# Side-chain substitutions in a minibinder against an ACB domain-containing protein

The target was an ACB domain-containing protein from Amniota.

Target sequence: MAEPGCGAQFQAAVRVIQGLPRSGSYRPSYEEMLRFYSYYKQATAGRCQEPRPGFWDPIGRYKWDAWHSLGRMSKEEAMAAYVAEMKKVAQKIIDTVRPDETTQEMFRYFEPLYEVIRDMPRPPDAFFRRAGGEWGRVPALSP

Starting minibinder: EEEEEMTDEEEEYAKILLKQLENGEYPDYLIRKFYKLGLSEEGIEFEFELGKEILKRILKKRKQ

Predicted starting complex, target first:
């Protein structure tokens, strides 16, 4: 049984990134957002064939430059790049964000990805098990 | 790529637009444009958040 195709993985990743709450514990950086934007445009519209916006449209110019920089990247390659960027972001959150109720709720947004992307980085069970286990487990501080 | 200097008029426009976006005053014509492109409400929000960060970056560079 094969893993779902890159299109399904891409759509799942887009839904998660665009659905992250503005007040949540993690928000993409400028560089991350621009990369997600560029891969999204390449994946949905293909190679940039539009003229660069005029200098009085600075938002459009930055978006165009990012999209145009992807050159001949295929739609399928762009979908894969979007998913790969999502994996990097997930790992960064796991590495840098303190496990608490807010982080736990944020990772529930990621749950649909775990069924579709087999190697998606996962937080340790400690992020989740406090809520429901008969056995309470204190995160180990010891070696 | 060749770096272009922003005019005083472009800077003023960027400041006005950034203030509008920070206040949640999203231009109707952009909202309609994004809906025509098939973006969800979440996708539209993402586009406006990116736009704000772009404007902040542009204005920060101008001050140097």
């Amino acid at each position: 049984m094969a893993e779902p195709g890159c299109g399904a993985q891409f759509q799942a990743a887009v839904r998660v990134i665009q659905g992250l709450p503005r007040s949540g514990s993690y928000r993409p950086s400028y560089e991350e957002m621009l990369r997600f934007y560029s891969y999204y445009k390449q994946a949905t519209a293909g190679r940039c064939q539009e003229p660069r916006p005029g200098f009085w449209d600075p938002i459009g110019r930055y978006k165009w430059d990012a999209w145009h920089s992807l050159g001949r990247m295929s739609k399928e390659e762009a979908m894969a790049a979007y998913v790969a960027e999502m994996k990097k972001v997930a790992q960064k959150i796991i590495d840098t964000v303190r496990p608490d109720e807010t982080t736990q709720e944020m990772f529930r947004y990621f749950e649909p990805l775990y069924e579709v992307i087999r190697d998606m980085p996962r937080p340790p069970d400690a992020f989740f098990r406090r809520a429901g286990g008969e056995w309470g487990r204190v995160p180990a501080l010891s070696p | 790529e060749e770096e272009e200097e922003m005019t005083d008029e472009e800077e003023e426009y960027a400041k006005i637009l950034l203030k509008q976006l920070e206040n949640g005053e999203y231009p109707d014509y952009l909202i309609r444009k994004f809906y025509k492109l098939g973006l969800s409400e979440e996708g539209i929000e993402f586009e406006f958040e990116l736009g704000k960060e772009i404007l902040k970056r542009i204005l920060k560079k101008r001050k140097q």

All structures and changes in binding described here were computational predictions, and none was checked by experiment.

## 1. E4F+L39F+E53S

In the starting design, which was the first parent, loop residue Leu39 rested against target Tyr40, and Glu53 in helix 3 met target Tyr30 and Met33. Glu4, also in a loop, had no steady partner. Against E4F+L39F+E53S, the parent was predicted to remain by far the better binder, and it was retained. The candidate could not be placed reliably on the target, so no contacts were available to show which substitution was responsible.

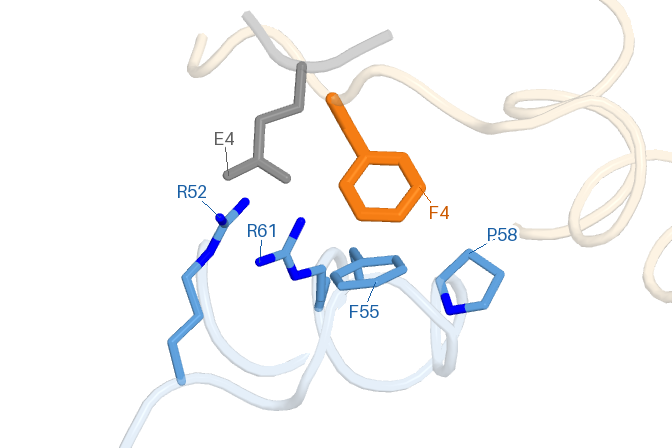
E4F overlaid on the parent's pose near target Arg52, Phe55, Pro58 and Arg61, with the old side chain gray, the new one orange and target residues blue. Here and below, any dashes link polar atoms that lie close in one sampled model; some don't hold up in repeat predictions, and the text doesn't count them.

## 2. E42T+I58R

Both substitutions lay in helix 3, where Glu42 touched target Gln18 and Gly19, and Ile58 lay against target Pro58 and Tyr62. Relative to the parent, the pair was predicted to be highly detrimental to binding and was discarded. No dependable binding mode emerged. A charged arginine may have suited the proline and aromatic ring poorly, although its effect was not separated from that of E42T.

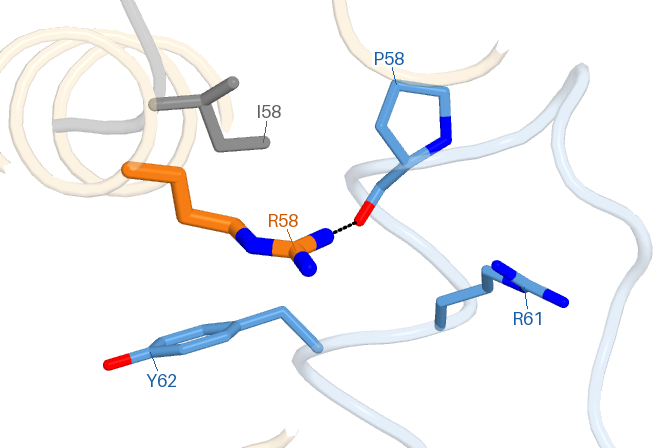
I58R beside target Pro58, Arg61 and Tyr62.

## 3. E47K+E49R

This candidate reversed two charges in helix 3. Glu47 contacted target Tyr37 and formed a salt bridge with target Lys63, while Glu49 paired with target Arg22 and Arg27. Per the model, the substitutions probably impaired recognition severely, and the parent was kept. The complex was left undefined, plausibly because positive side chains now faced positive target residues, turning attraction into repulsion.

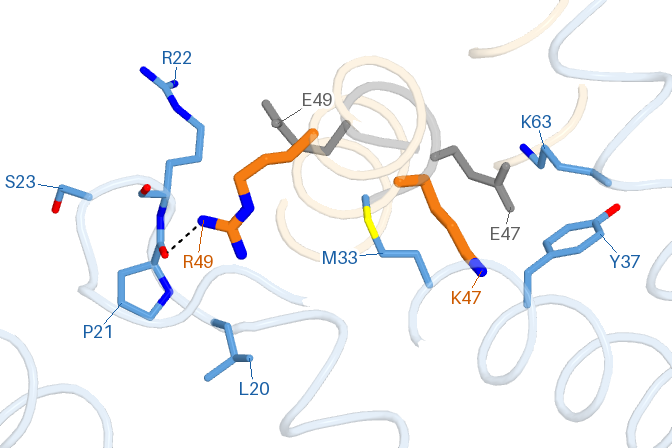
E47K and E49R among target residues including Arg22, Met33, Tyr37 and Lys63.

## 4. F46N+L55I

In helix 3, Phe46 nestled against target Gln18 and Met33, and Leu55 met target Ile59. Carrying F46N+L55I, the design was expected to be a far weaker binder than the parent and was dropped. Its position on the target was uncertain. A small, polar asparagine probably could not replace the broad nonpolar surface of phenylalanine, though the altered branching at position 55 may also have mattered.

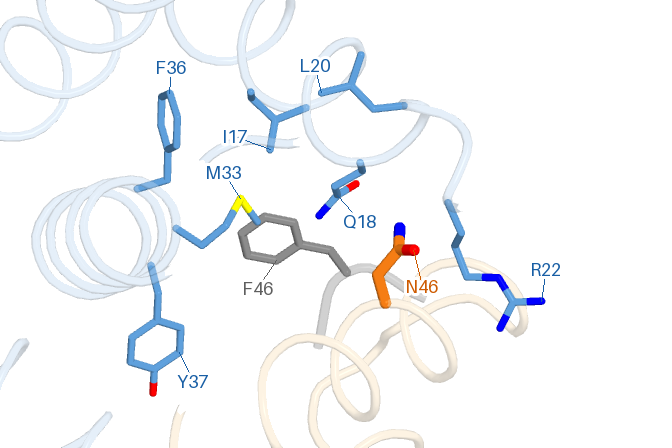
F46N with nearby target residues, including Ile17, Gln18, Met33 and Tyr37.

## 5. E45Q+F46N

The same replacement of Phe46 was next combined with neutralization of its neighbor Glu45, which formed a salt bridge with target Arg22. E45Q+F46N greatly weakened predicted binding and was not adopted. Again, no trustworthy complex was obtained. Two similar outcomes sharing F46N suggested a need for the phenylalanine, but neither candidate tested that substitution alone.

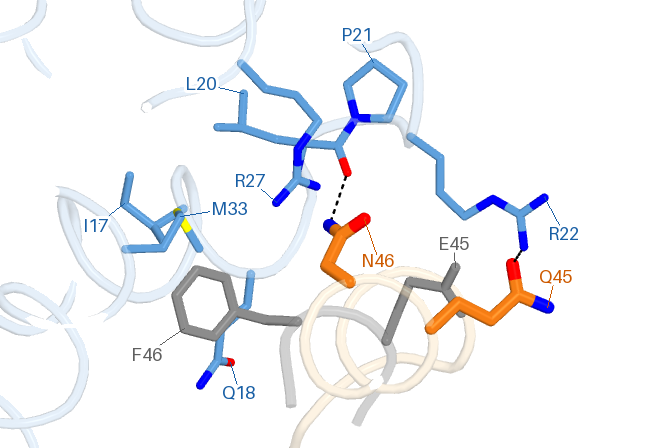
E45Q and F46N near target Ile17, Gln18, Arg22, Arg27 and Met33.

## 6. E42Y+I54A+I58L

Ile54, in helix 3, sat among target Tyr30, Ile59, Tyr62 and Lys63. It was shortened alongside substitutions of Glu42, next to target Gln18 and Gly19, and Ile58, next to target Pro58 and Tyr62. The parent was computed to be much the better binder and stayed in place. The candidate found no convincing orientation. Alanine may have left a gap in a largely hydrophobic cluster, with unknown contributions from the other substitutions.

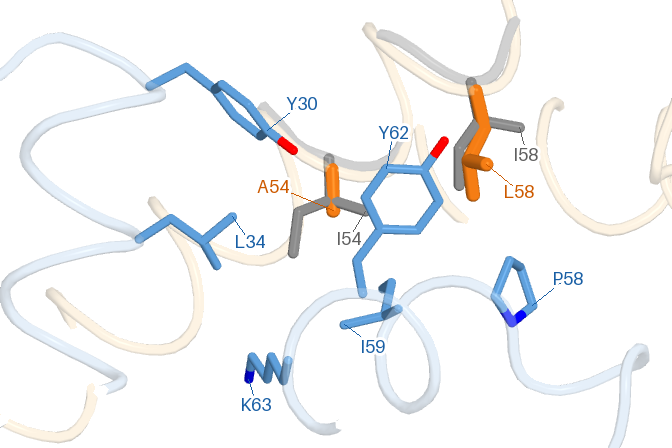
I54A and I58L overlaid on the parent's pose near target Tyr30, Pro58, Ile59, Tyr62 and Lys63.

## 7. E49W+R57W

Tryptophan replaced two charged residues of helix 3: Glu49, the partner of target Arg22 and Arg27, and Arg57, which lay against target Tyr30 and paired with target Glu31. The modelled effect on binding was strongly detrimental, and the candidate was set aside. Neither ring could be located with confidence. Lost salt bridges, added bulk or both could have accounted for the result.

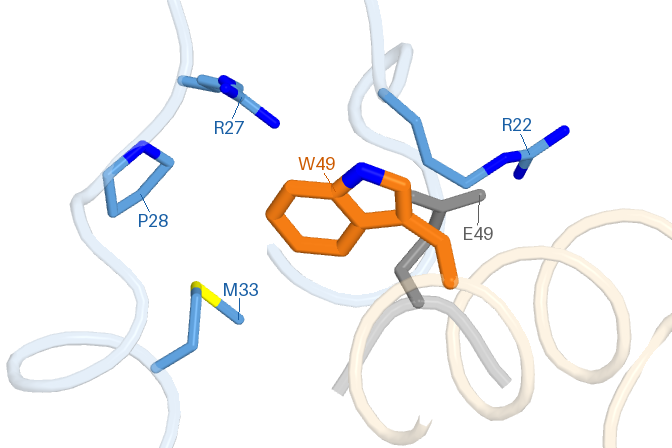
E49W beside target Arg22, Arg27, Pro28 and Met33.

## 8. F34Y+E42K

Phe34, in helix 2, made no consistent contact with the target, whereas Glu42 touched target Gln18 and Gly19. Per the model, F34Y+E42K probably enhanced recognition, and this candidate became the parent.

Binder Tyr34 formed a hydrogen bond with target Lys63, while Lys42 kept the contact with target Gln18 but not Gly19. Tyrosine adds a hydroxyl while preserving the aromatic ring, so it could plausibly gain a polar partner without disturbing its surroundings. The benefit could not, however, be assigned to either substitution alone.

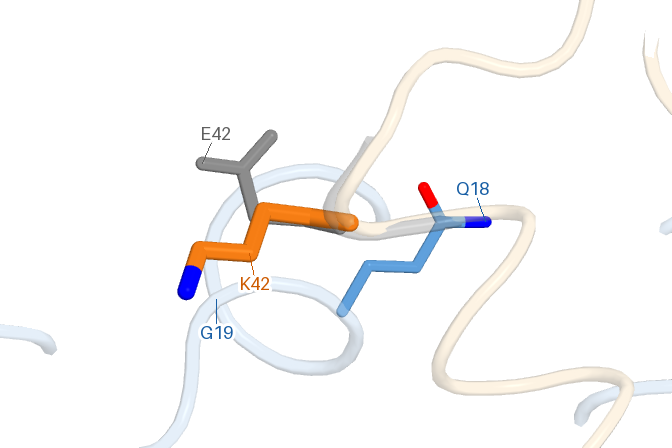
E42K beside target Gln18 and Gly19.

## 9. F46R+E49R

In the new parent, Phe46 contacted target Ile17, Gln18 and Met33, and Glu49 formed a salt bridge with target Arg22. With arginine at both positions, the design was predicted to be a much weaker binder and was rejected. It had no well-defined place on the target. Likely liabilities were a charge introduced into a mostly nonpolar site and a like charge facing target Arg22.

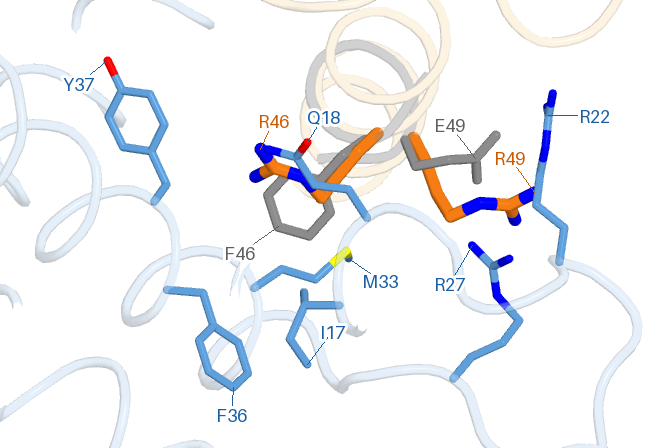
F46R and E49R overlaid on the parent's pose near target Ile17, Gln18, Arg22, Arg27 and Met33.

## 10. F46L+E47R

Here Phe46, at the same site, became leucine, and Glu47, the partner of target Tyr37 and Lys63, became arginine. The pair sharply weakened computed binding and was not carried forward. No reliable interface was available for inspection. Because reversing the charge opposite target Lys63 might have been enough to cause the loss, it remained unclear whether leucine could stand in for phenylalanine.

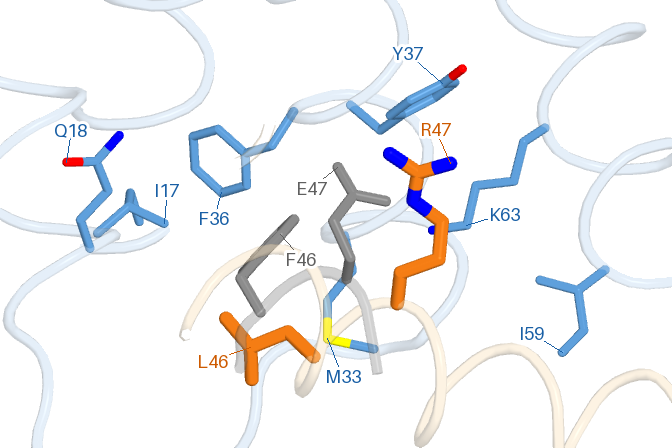
F46L and E47R near target Ile17, Met33, Tyr37 and Lys63.

## 11. L50I+I58M

Leu50 occupied the middle of helix 3, contacting target Met33, Leu34, Tyr37 and Lys63, while Ile58 touched target Tyr62. The parent was expected to outperform L50I+I58M by a wide margin and was kept. The candidate's placement was unresolved even though both side chains remained hydrophobic. Shape may therefore have mattered: isoleucine branches closer to the backbone than leucine, and methionine is longer and more flexible than isoleucine.

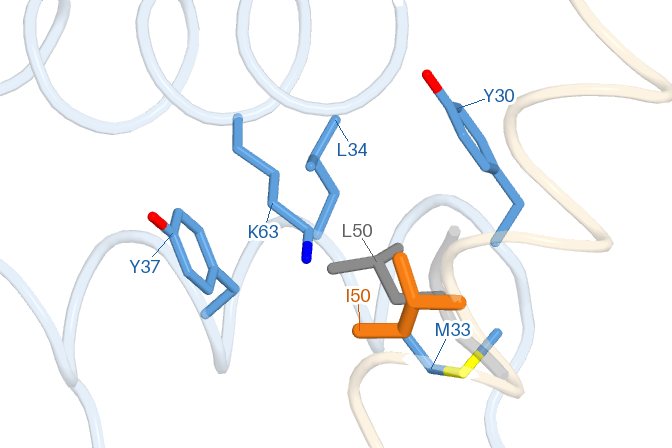
L50I overlaid on the parent's pose among target Tyr30, Met33, Leu34, Tyr37 and Lys63.

## 12. K33E+E53Q

Lys33 in helix 2 only grazed target Asp57, and Glu53 lay against target Tyr30 and Met33. K33E+E53Q was predicted to be detrimental to binding, though less so than the earlier rejected candidates, and the parent stood.

Glu33 had no steady partner, and Gln53 retained only target Tyr30. Elsewhere, binder Glu49 gained contact with target Met33, and binder Tyr13 lost contact with target Pro58. Repulsion between Glu33 and target Asp57, or the rearranged packing, might have explained the decline.

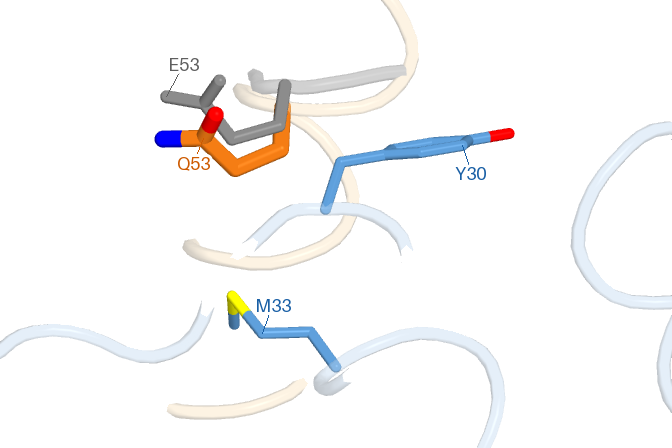
E53Q beside target Tyr30 and Met33.

## 13. Y34R+I58A

These substitutions replaced Tyr34, hydrogen-bonded to target Lys63, and Ile58, which leaned on target Tyr62. Carrying both, the design was modelled as a far weaker binder than the parent and was discarded. No credible arrangement of the complex was found. Arginine presumably made a poor neighbor for the target lysine, and alanine may have been too short to reach the target's aromatic ring.

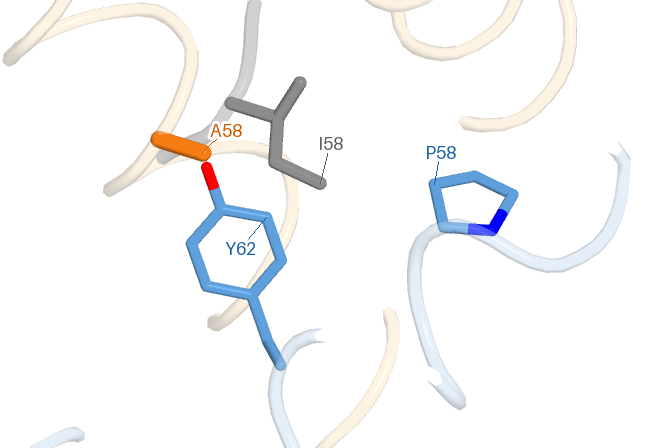
I58A beside target Pro58 and Tyr62.

## 14. K42L+E49A+L50I

Along helix 3, Lys42 met target Gln18, Glu49 paired with target Arg22, and Leu50 sat among target Met33, Leu34, Tyr37 and Lys63. Replacing all three greatly weakened predicted binding, so the parent was unchanged. The bound geometry could not be established. The result echoed earlier candidates that removed Glu49 or introduced Ile50, although it isolated neither change.

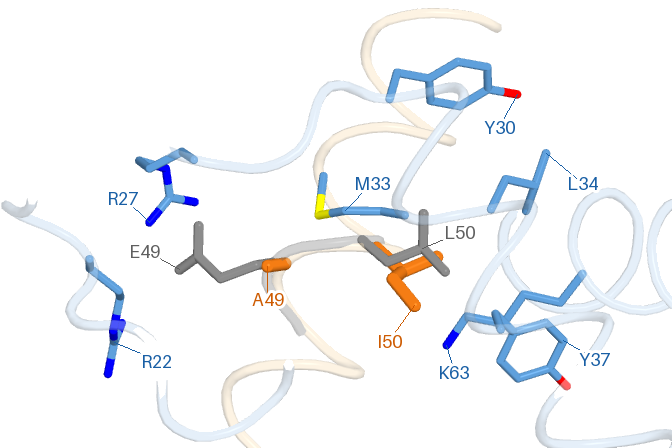
E49A and L50I overlaid on the parent's pose near target Arg22, Met33, Leu34, Tyr37 and Lys63.

## 15. Y34M+I54L+R57T

In the parent, Tyr34 bonded to target Lys63, Ile54 lay among target Tyr30, Ile59, Tyr62 and Lys63, and Arg57 engaged target Tyr30 and Glu31. The parent was predicted to bind far better than Y34M+I54L+R57T and was retained. The candidate yielded no dependable structure with the target. Loss of the tyrosine hydroxyl, a different shape at position 54 and threonine's modest helix propensity were all possible causes.

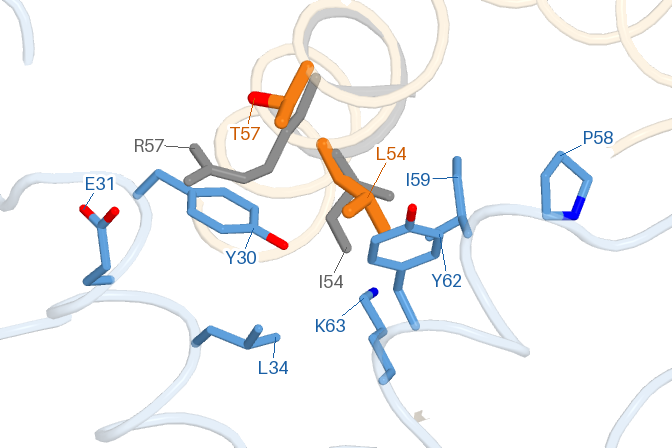
I54L and R57T overlaid on the parent's pose near target Tyr30, Glu31, Ile59, Tyr62 and Lys63.

## 16. A14I+R57E+K63A

Neither Ala14 in helix 1 nor the binder's own Lys63 in helix 3 had a steady target contact. Arg57 lay against target Tyr30 and formed a salt bridge with target Glu31. Relative to the parent, A14I+R57E+K63A was predicted to be beneficial for binding, and all three substitutions were carried forward.

Ile14 reached target Pro58, Glu57 kept the contact with target Tyr30 without the salt bridge, and Ala63 remained without a partner. Binder Glu4 lost its salt bridge with target Arg52, while binder Glu10 and Leu17 lost contact with target Phe55 and Ile59, respectively. The larger hydrophobic residue at position 14 may have helped, but the contacts did not fully explain a net gain. The pairing with target Glu31 appeared dispensable in this background.

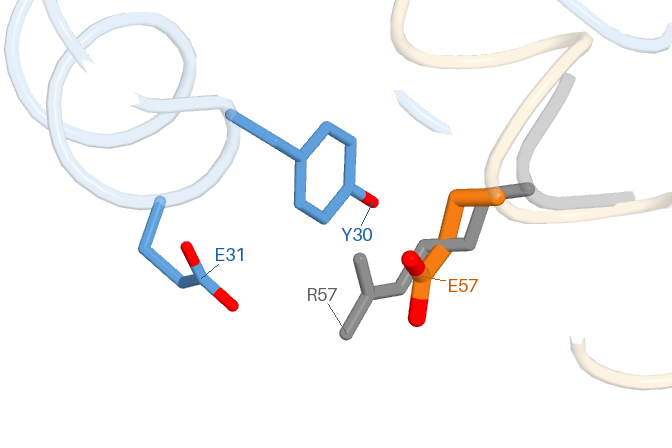
R57E beside target Tyr30 and Glu31.

## 17. Y35K+G51D

Tyr35 in helix 2 had no consistent target partner, and Gly51 in helix 3 made only glancing contact with target Ile59. Per the model, Y35K+G51D probably enhanced recognition, and both substitutions were kept.

Asp51 lay against target Ile59 and formed a salt bridge with target Lys63, whereas Lys35 made no steady contact. Binder Ile58 regained target Pro58. Binder Tyr13 lost its contact with that proline and its hydrogen bond to the backbone of target Trp56, and the backbone of binder Glu47 lost a hydrogen bond to target Lys63. The new carboxylate beside the target lysine was a plausible source of the gain, although Y35K could have contributed indirectly.

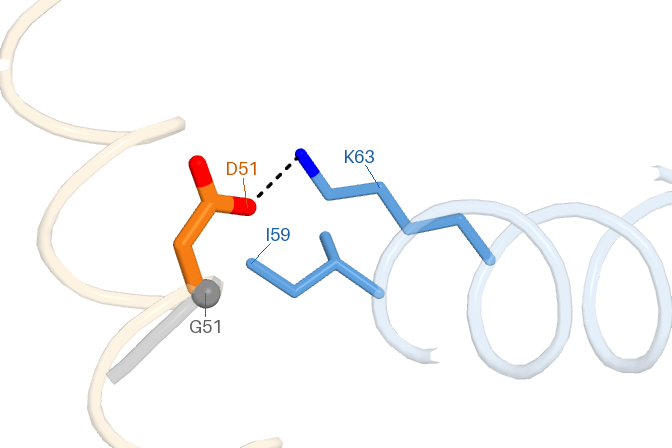
G51D beside target Ile59 and Lys63.

## The final design and the target's preferences

Candidate 17 was the best design overall. It carried A14I+F34Y+Y35K+E42K+G51D+R57E+K63A and was predicted to bind far better than the starting design, with a confidently modelled interface.

Final minibinder: EEEEEMTDEEEEYIKILLKQLENGEYPDYLIRKYKKLGLSEKGIEFEFELDKEILKEILKKRAQ

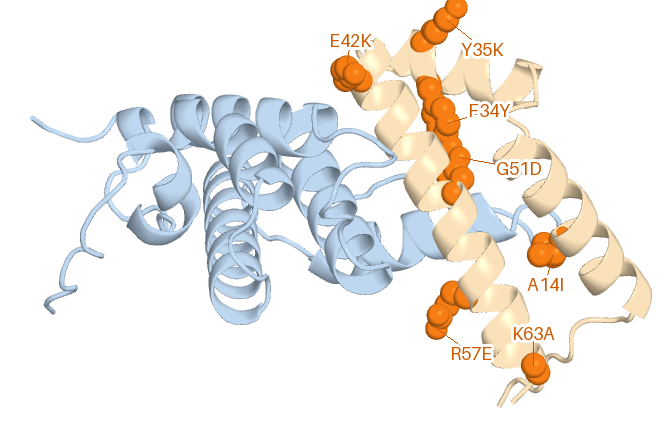
The final complex, with the target pale blue, the binder pale orange and side chains that differ from the start as orange spheres.

The predictions favored a binder that presented a closely fitted hydrophobic face on helix 3. Phe46 met target Ile17, Met33 and Tyr37; Leu50 met target Met33, Leu34, Tyr37 and Lys63; and Ile54, Leu55 and Ile58 together covered target Pro58, Ile59 and Tyr62. Loop residue Leu39 extended this surface to target Tyr40.

Around that face, they favored acidic or hydrogen-bonding partners for the target's positive residues. Binder Glu47, Asp51 and Tyr34 converged on target Lys63, binder Glu49 and Tyr26 engaged target Arg22, and binder Glu4 paired with target Arg61. Binder Lys52 remained close to the like-charged target Arg22, a possible liability that went untested. Glu53 and Glu57 lay against target Tyr30, and Lys42 against target Gln18. Positions 42 and 57 each accepted a charge reversal within an improved candidate, suggesting that their original charges were not essential.

The predictions disfavored candidates that replaced Phe46, removed the acids at positions 47 or 49, took away Tyr34, or reshaped Leu50, Ile54 or Ile58, even conservatively. Since every candidate combined substitutions, these preferences remained inferences about individual positions. The favored approach was to preserve the hydrophobic face and its flanking acids, and to add contacts from underused positions: an aliphatic side chain at 14, a hydroxyl-bearing ring at 34 and a short acid at 51.